User: The target is a Pseudomonas TonB family C-terminal domain-containing protein: MFDRYVSPAYPSALRGGRLFASVRVNYDIHHDGSVSGIRVTEQTDQKSANAVLSAVKRWRFKPWEVTEGMPATIGESVHFVFDQERRERRLRMVISWVRRGEV

The starting nanobody is: EVQLVESGGGLVQPGGSLRLSCAASGFTISSYSMAWFRQAPGKEREFVAESNNDGTEAYGASVVGRFTMSRDDSKNTVYLQMNSLRAEDTAVYYCAAGRGPGLRGNFDYWGQGTLVTVSS

Predicted starting complex, target first:
């Protein structure tokens, strides 16, 4: 559960004519809600990667208690795809999250 | 007083469509980022869609291609068009509003939600 979610700023390269950018980031969520271990695992370009990193660094999750069923730290991956919806003249991003498990 | 009021939820068959509305009062949506979230029973609240005041749109991967968010500034209302609905889209859908392009995750206002049930 997000306590604080910040969207990436839209990459400037897409406004300059590129139709597509993609960034995948791994990170760890600690039971106090903080995020660490942030790294880009896939990117189309550095400007898009920087926009995603800036946002993920500001993410915070709702804290939880560590129990037998609730680990102290959870790994997660996020994938952002940025494109331009030419038909409607809109800038668009698609976001998905995948849990990587206990870390 | 700021309010966001969702409507348009209901029971629909798989493959069907619904359009949700979120009427805002007490502020003008044109200067806000507007978003939809959903929460299924026993699950965490999930991001669905966002329309930023700078023209940027965002969608969750589970809904992209099926859901479309739009605004009508003259009615101070945002919409979520939901097509090709599936059982896993069953949830309470919430409208949210926040300020500024630099802080999209902190929504200042939330609606009470509207229930969408997708079942045969």
């Amino acid at each position: 559960m997000f306590d604080r979610y910040v969207s990436p700023a839209y990459p400037s390269a897409l406004r300059g004519g590129r139709l597509f950018a993609s960034v995948r980031v791994n990170y760890d969520i600690h039971h106090d809600g903080s995020v660490s271990g942030i790294r880009v695992t896939e990117q189309t370009d550095q400007k898009s990667a920087n926009a995603v990193l800036s946002a993920v660094k500001r993410w915070r999750f709702k804290p939880w208690e560590v129990t037998e069923g609730m680990p102290a730290t959870i790994g997660e991956s996020v994938h952002f795809v940025f494109d331009q919806e030419r038909r409607e003249r809109r800038l668009r991003m698609v976001i998905s999250w995948v849990r990587r498990g206990e870390v | 007083e700021v309010q966001l009021v969702e409507s348009g939820g209901g029971l629909v068959q798989p493959g069907g469509s619904l359009r949700l509305s979120c009427a805002a009062s007490g502020f003008t949506i044109s200067s806000y980022s507007m978003a939809w979230f959903r929460q299924a029973p026993g699950k965490e609240r999930e991001f669905v869609a966002e329309s930023n005041n700078d023209g940027t749109e965002a969608y969750g991967a589970s809904v992209v291609g099926r859901f479309t968010m739009s605004r009508d500034d003259s009615k101070n209302t945002v919409y979520l068009q939901m097509n090709s609905l599936r059982a896993e889209d069953t949830a309470v859908y919430y409208c949210a509003a926040g300020r500024g392009p630099g802080l999209r995750g902190n929504f200042d206002y939330w609606g009470q939600g509207t229930l969408v049930t997708v079942s045969s």

Expert: All structures and outcomes here are computed predictions, unconfirmed by experiment.

User: Numbering each chain sequentially, what do the binder swaps p.Glu57Leu in CDR2 and p.Asn106Ser in CDR3 do?

Expert: The mutant ranks lower than the start, which remains the baseline. Neither is placed reliably on the target, so contacts cannot explain why.

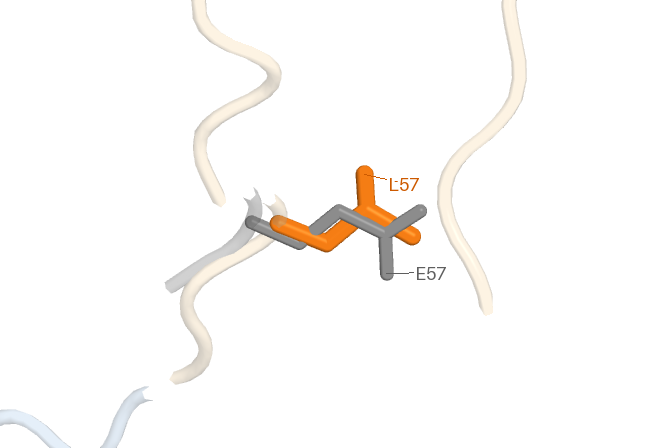
The p.Glu57Leu site, old binder overlaid on the new pose: old side chain gray, new orange, and no target residue (otherwise blue) within range. In every panel, a dashed line is a polar contact in that particular model; a bond that most other predictions lack is treated as absent in the text.

User: What about p.Ala58Leu in CDR2 with p.Leu103Asn in CDR3?

Expert: This pair is predicted to be deleterious. Its docking is also too uncertain to interpret.

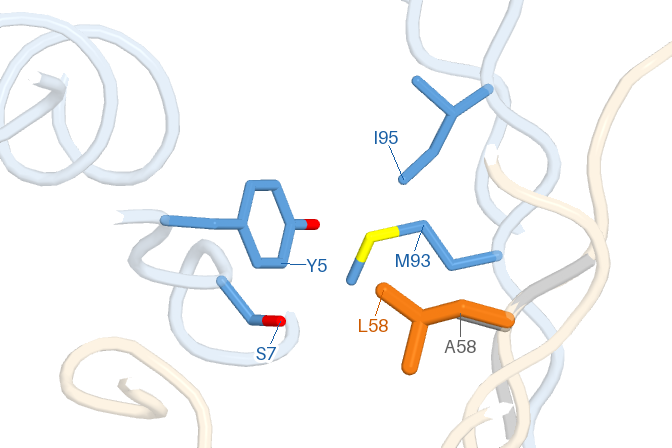
The p.Ala58Leu site with target Tyr5, Ser7, Met93 and Ile95.

User: And p.Gly102Tyr with p.Arg104Thr, both in CDR3?

Expert: They are predicted to be neutral, so the baseline stays. Tyr102 only grazes target Val6 and Arg58, and Thr104 brushes target Arg4, perhaps too lightly to matter.

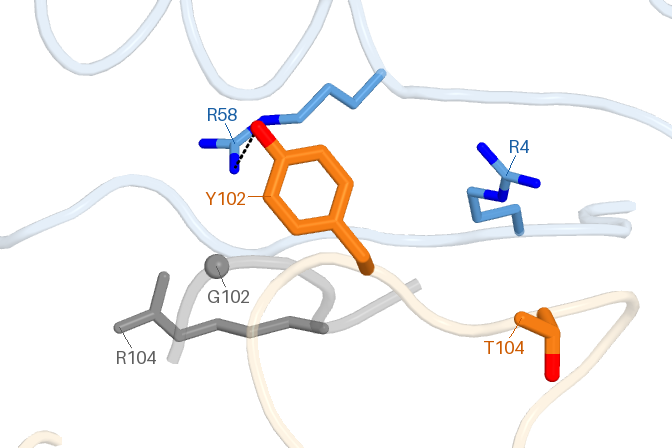
Swaps p.Gly102Tyr and p.Arg104Thr with target Arg4 and Arg58, old binder overlaid.

User: How does p.Glu57Ile fare with p.Gly105Ser in CDR3?

Expert: Predicted binding is weaker, with no dependable pose to suggest a cause.

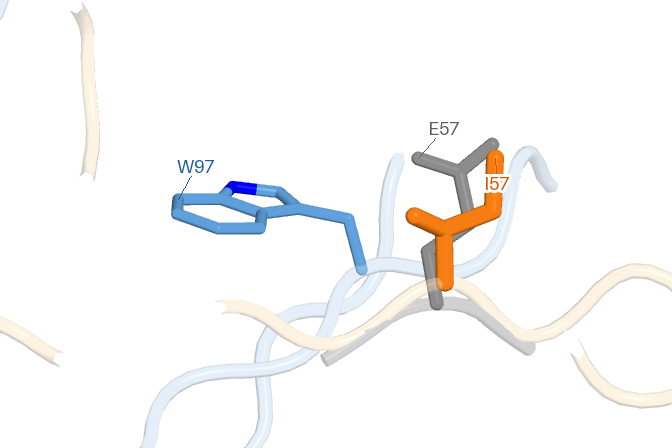
The p.Glu57Ile site with target Trp97, old binder overlaid.

User: What happens with p.Ala58Gly and p.Leu103Tyr?

Expert: This mutant ranks higher and becomes the baseline. A credible pose emerges, with Tyr103 resting against target Ala9 and Gly58 skimming target Met93. The ring may supply packing surface while glycine lets CDR2 approach, but their contributions cannot be separated.

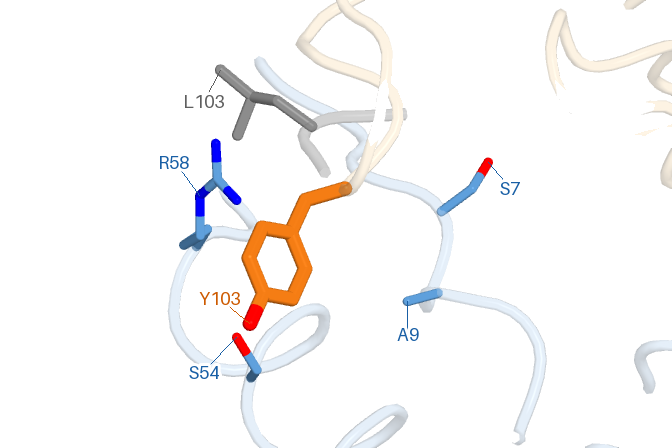
The p.Leu103Tyr site with target Ser7, Ala9, Ser54 and Arg58, old binder overlaid.

User: What about p.Asp54Leu with p.Gly55Asn in CDR2?

Expert: It scores below the baseline. Position 54 has no persistent contact either way. Gly55 only brushes target Leu91, whereas Asn55 forms a backbone hydrogen bond with it and leans on target Arg90. Binder Glu57 gains packing against target Arg92, but binder Tyr59 loses it, and binder Glu50 loses packing against target Met93. Those losses may outweigh the gains.

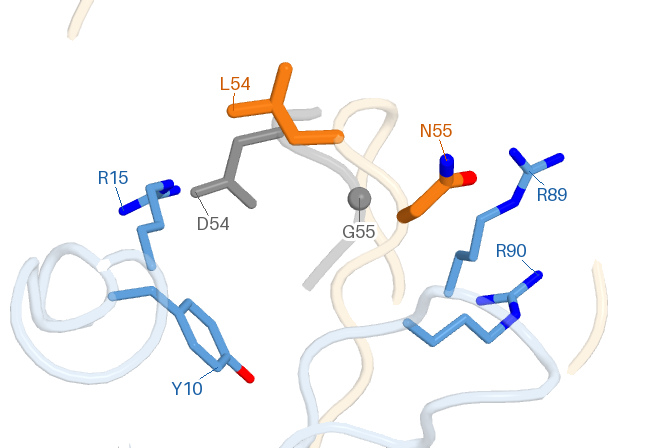
Swaps p.Asp54Leu and p.Gly55Asn with target Tyr10, Arg15, Arg89 and Arg90.

User: And p.Gly55Tyr with p.Tyr59Met, also in CDR2?

Expert: The mutant ranks lower, and its placement becomes uncertain. Baseline Tyr59 lies against target Arg92 and pairs its backbone with target Met93 and Ile95. Flexible methionine may support that pairing less well, or the bulk at 55 may interfere.

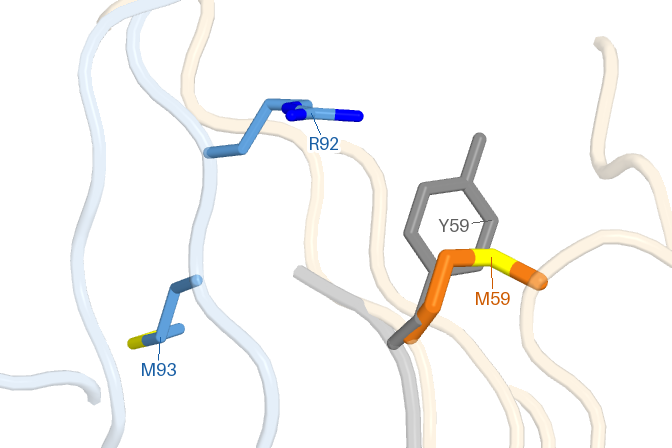
The p.Tyr59Met site with target Arg92 and Met93.

User: What do p.Glu50Arg in CDR2 and p.Asn106Asp do?

Expert: Predicted binding is far weaker, without a reliable pose. In the baseline, Glu50 hydrogen-bonds to target Ser7 and contacts target Met93, while Asn106 meets target Arg4. A longer, positive side chain at 50 may suit this arginine-rich site poorly, though both swaps alter charge.

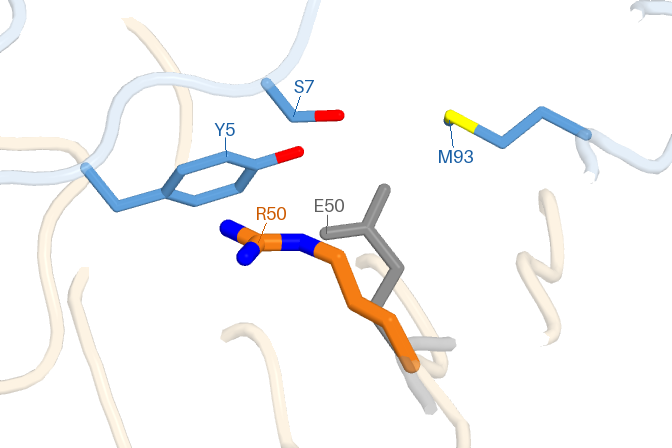
The p.Glu50Arg site with target Tyr5, Ser7 and Met93.

User: How about p.Gly58Phe with p.Asn106Gly?

Expert: That combination scores far below the baseline and no longer docks convincingly. Phenylalanine could crowd target Met93, which Gly58 just reaches, and glycine at 106 leaves no side chain to rest against target Arg4.

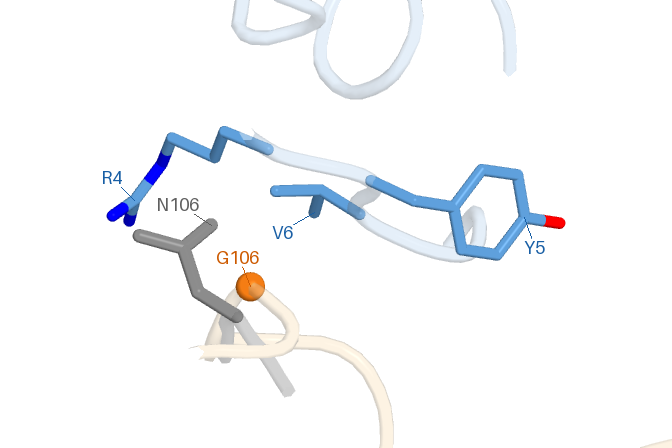
The p.Asn106Gly site with target Arg4, Tyr5 and Val6.

User: And p.Glu57Thr with p.Tyr59Met?

Expert: They are predicted to be strongly deleterious, leaving no trustworthy pose. Baseline Glu57 makes a salt bridge with target Arg90 and backbone hydrogen bonds with target Leu91 and Met93. Replacing it along with Tyr59 may loosen two grips on the same target strand.

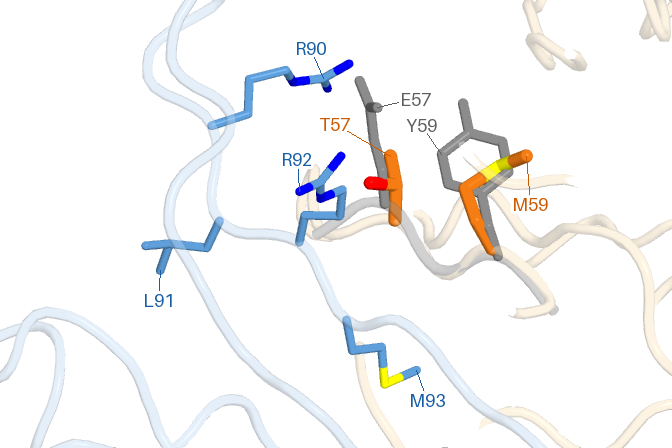
Swaps p.Glu57Thr and p.Tyr59Met with target Arg90, Leu91, Arg92 and Met93.

User: What about p.Thr56Phe with p.Glu57Tyr in CDR2?

Expert: The mutant scores above the baseline and replaces it. Thr56 contacts only target Tyr10, while Phe56 also reaches target Leu91 and Met93, a hydrophobic patch that plausibly suits a ring. Tyr57 gives up the salt bridge but keeps the backbone bonds and the packing against target Arg90.

Elsewhere, binder Tyr59 gains a hydrogen bond to target Arg90, and binder Val64 meets target Arg92. Binder Glu44 trades a salt bridge with target Arg99 for contact with target Met1, while binder Glu50 and Phe107 lose packing against target Met93 and Tyr5, respectively. Neither swap can be credited alone.

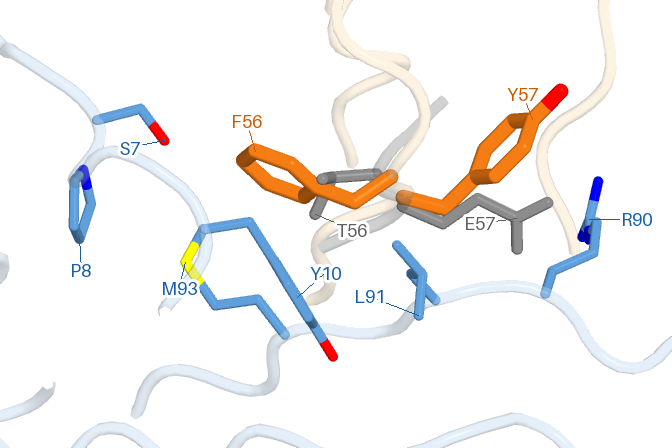
Swaps p.Thr56Phe and p.Glu57Tyr with target Tyr10, Arg90, Leu91 and Met93.

User: How do p.Phe56Leu and p.Asn106Gln compare?

Expert: Together they rank lower. Leu56 keeps phenylalanine's partners and adds target Arg92, which binder Val64 loses. Where Asn106 sits against target Arg4, the longer Gln106 only skims target Asp3, Arg4 and Tyr5. Close fit may matter more than reach.

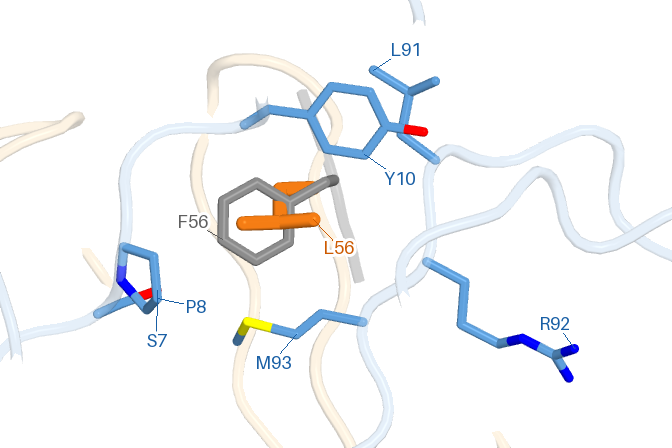
The p.Phe56Leu site with target Tyr10, Leu91, Arg92 and Met93.

User: And p.Asn52Glu with p.Tyr57Glu in CDR2?

Expert: Predicted binding is much weaker, and the pose becomes unreliable. Glutamate at 57 docks in the previous baseline, so suspicion falls on the new charge at 52, where asparagine lightly touches target Ser7, or on the two acids together. Losing the ring against target Arg90 may also contribute.

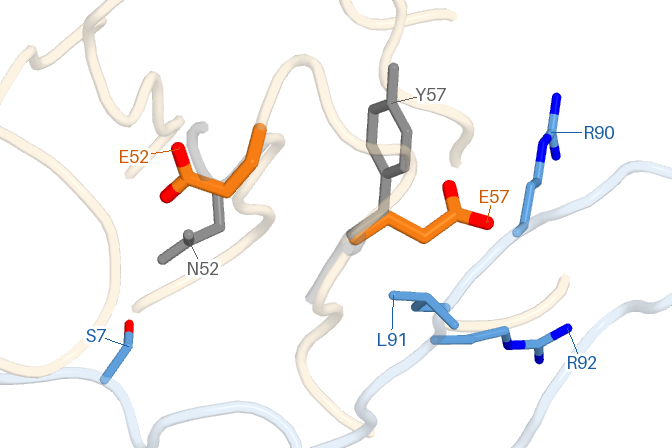
Swaps p.Asn52Glu and p.Tyr57Glu with target Ser7, Arg90, Leu91 and Arg92.

User: What follows from p.Tyr59Ser with p.Arg104Asp?

Expert: This mutant ranks far lower, with no settled placement. Serine is probably too short to replace Tyr59 against target Arg90 and Arg92. Binder Arg104 only grazes target Tyr5, though reversing its charge could matter too.

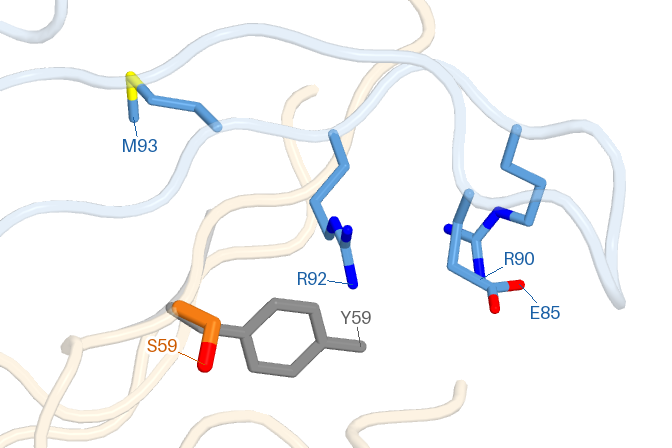
The p.Tyr59Ser site with target Glu85, Arg90, Arg92 and Met93.

User: What about p.Phe56Leu with p.Gly105Arg?

Expert: The pair is predicted to be deleterious. Here Leu56 gains target Arg92 but loses target Tyr10. Arg105 keeps glycine's light touch on target Tyr5 and Val6, but not Arg4. Binder Glu50 loses its hydrogen bond to target Ser7, and binder Glu44 its packing against target Met1. Both Leu56 mutants hint that the ring fits better, though neither isolates it.

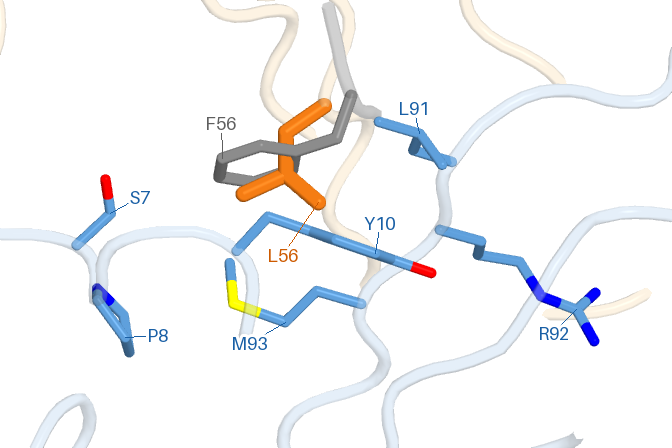
The p.Phe56Leu site with target Tyr10, Leu91, Arg92 and Met93.

User: And p.Gly98Asn with p.Arg104Gly in CDR3?

Expert: Predicted binding is stronger, making this the baseline. Gly98 has no lasting contact, whereas Asn98 hydrogen-bonds to the backbone of target Tyr5. Position 104 shifts its faint contact from target Tyr5 to Arg4.

Target Tyr5 also gains a hydrogen bond with binder Glu50 and packing from binder Phe107, and binder Pro101 settles against target Val6. Binder Glu44 and Asn106 lose packing against target Met1 and Arg4, respectively. Glycine may let the loop reshape while asparagine anchors it, but neither swap is tested alone.

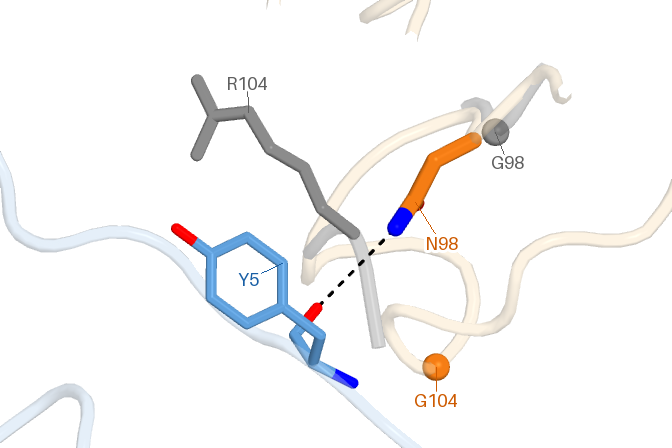
Swaps p.Gly98Asn and p.Arg104Gly with target Tyr5, old binder overlaid.

User: Which design ranks highest overall?

Expert: The one carrying p.Thr56Phe, p.Glu57Tyr, p.Ala58Gly, p.Gly98Asn, p.Leu103Tyr and p.Arg104Gly: EVQLVESGGGLVQPGGSLRLSCAASGFTISSYSMAWFRQAPGKEREFVAESNNDGFYGYGASVVGRFTMSRDDSKNTVYLQMNSLRAEDTAVYYCAANRGPGYGGNFDYWGQGTLVTVSS

It scores far above the start, with moderate confidence in its predicted interface.

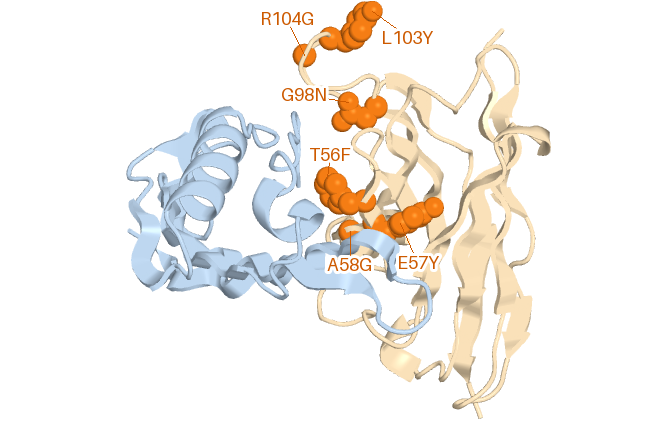
The final complex, target pale blue and binder pale orange, with changed side chains as orange spheres.

User: What does this target want from a binder?

Expert: The predictions favor backbone pairing of binder Tyr57, Tyr59 and Ala61 with the target strand from Leu91 to Ile95. Aromatic side chains surround it: Phe56 on target Tyr10, Leu91 and Met93, Tyr57 and Tyr59 against target Arg90 and Arg92, and framework Phe47 on target Ile95 and Trp97.

Along the target's N-terminal segment, they favor polar partners: binder Glu50 and Asn98 for target Tyr5, Asn52 for target Ser7, Asn106 for target Asp3, and acidic Asp54 for target Arg15. Glycine is favored at binder positions 58, 104 and 105.

They disfavor replacing binder Tyr59 or Asn106, leucine at 56, bulk at 58, charge reversal at 50, and acids at 52 or 104. Because every swap comes paired, each single-position preference remains an inference.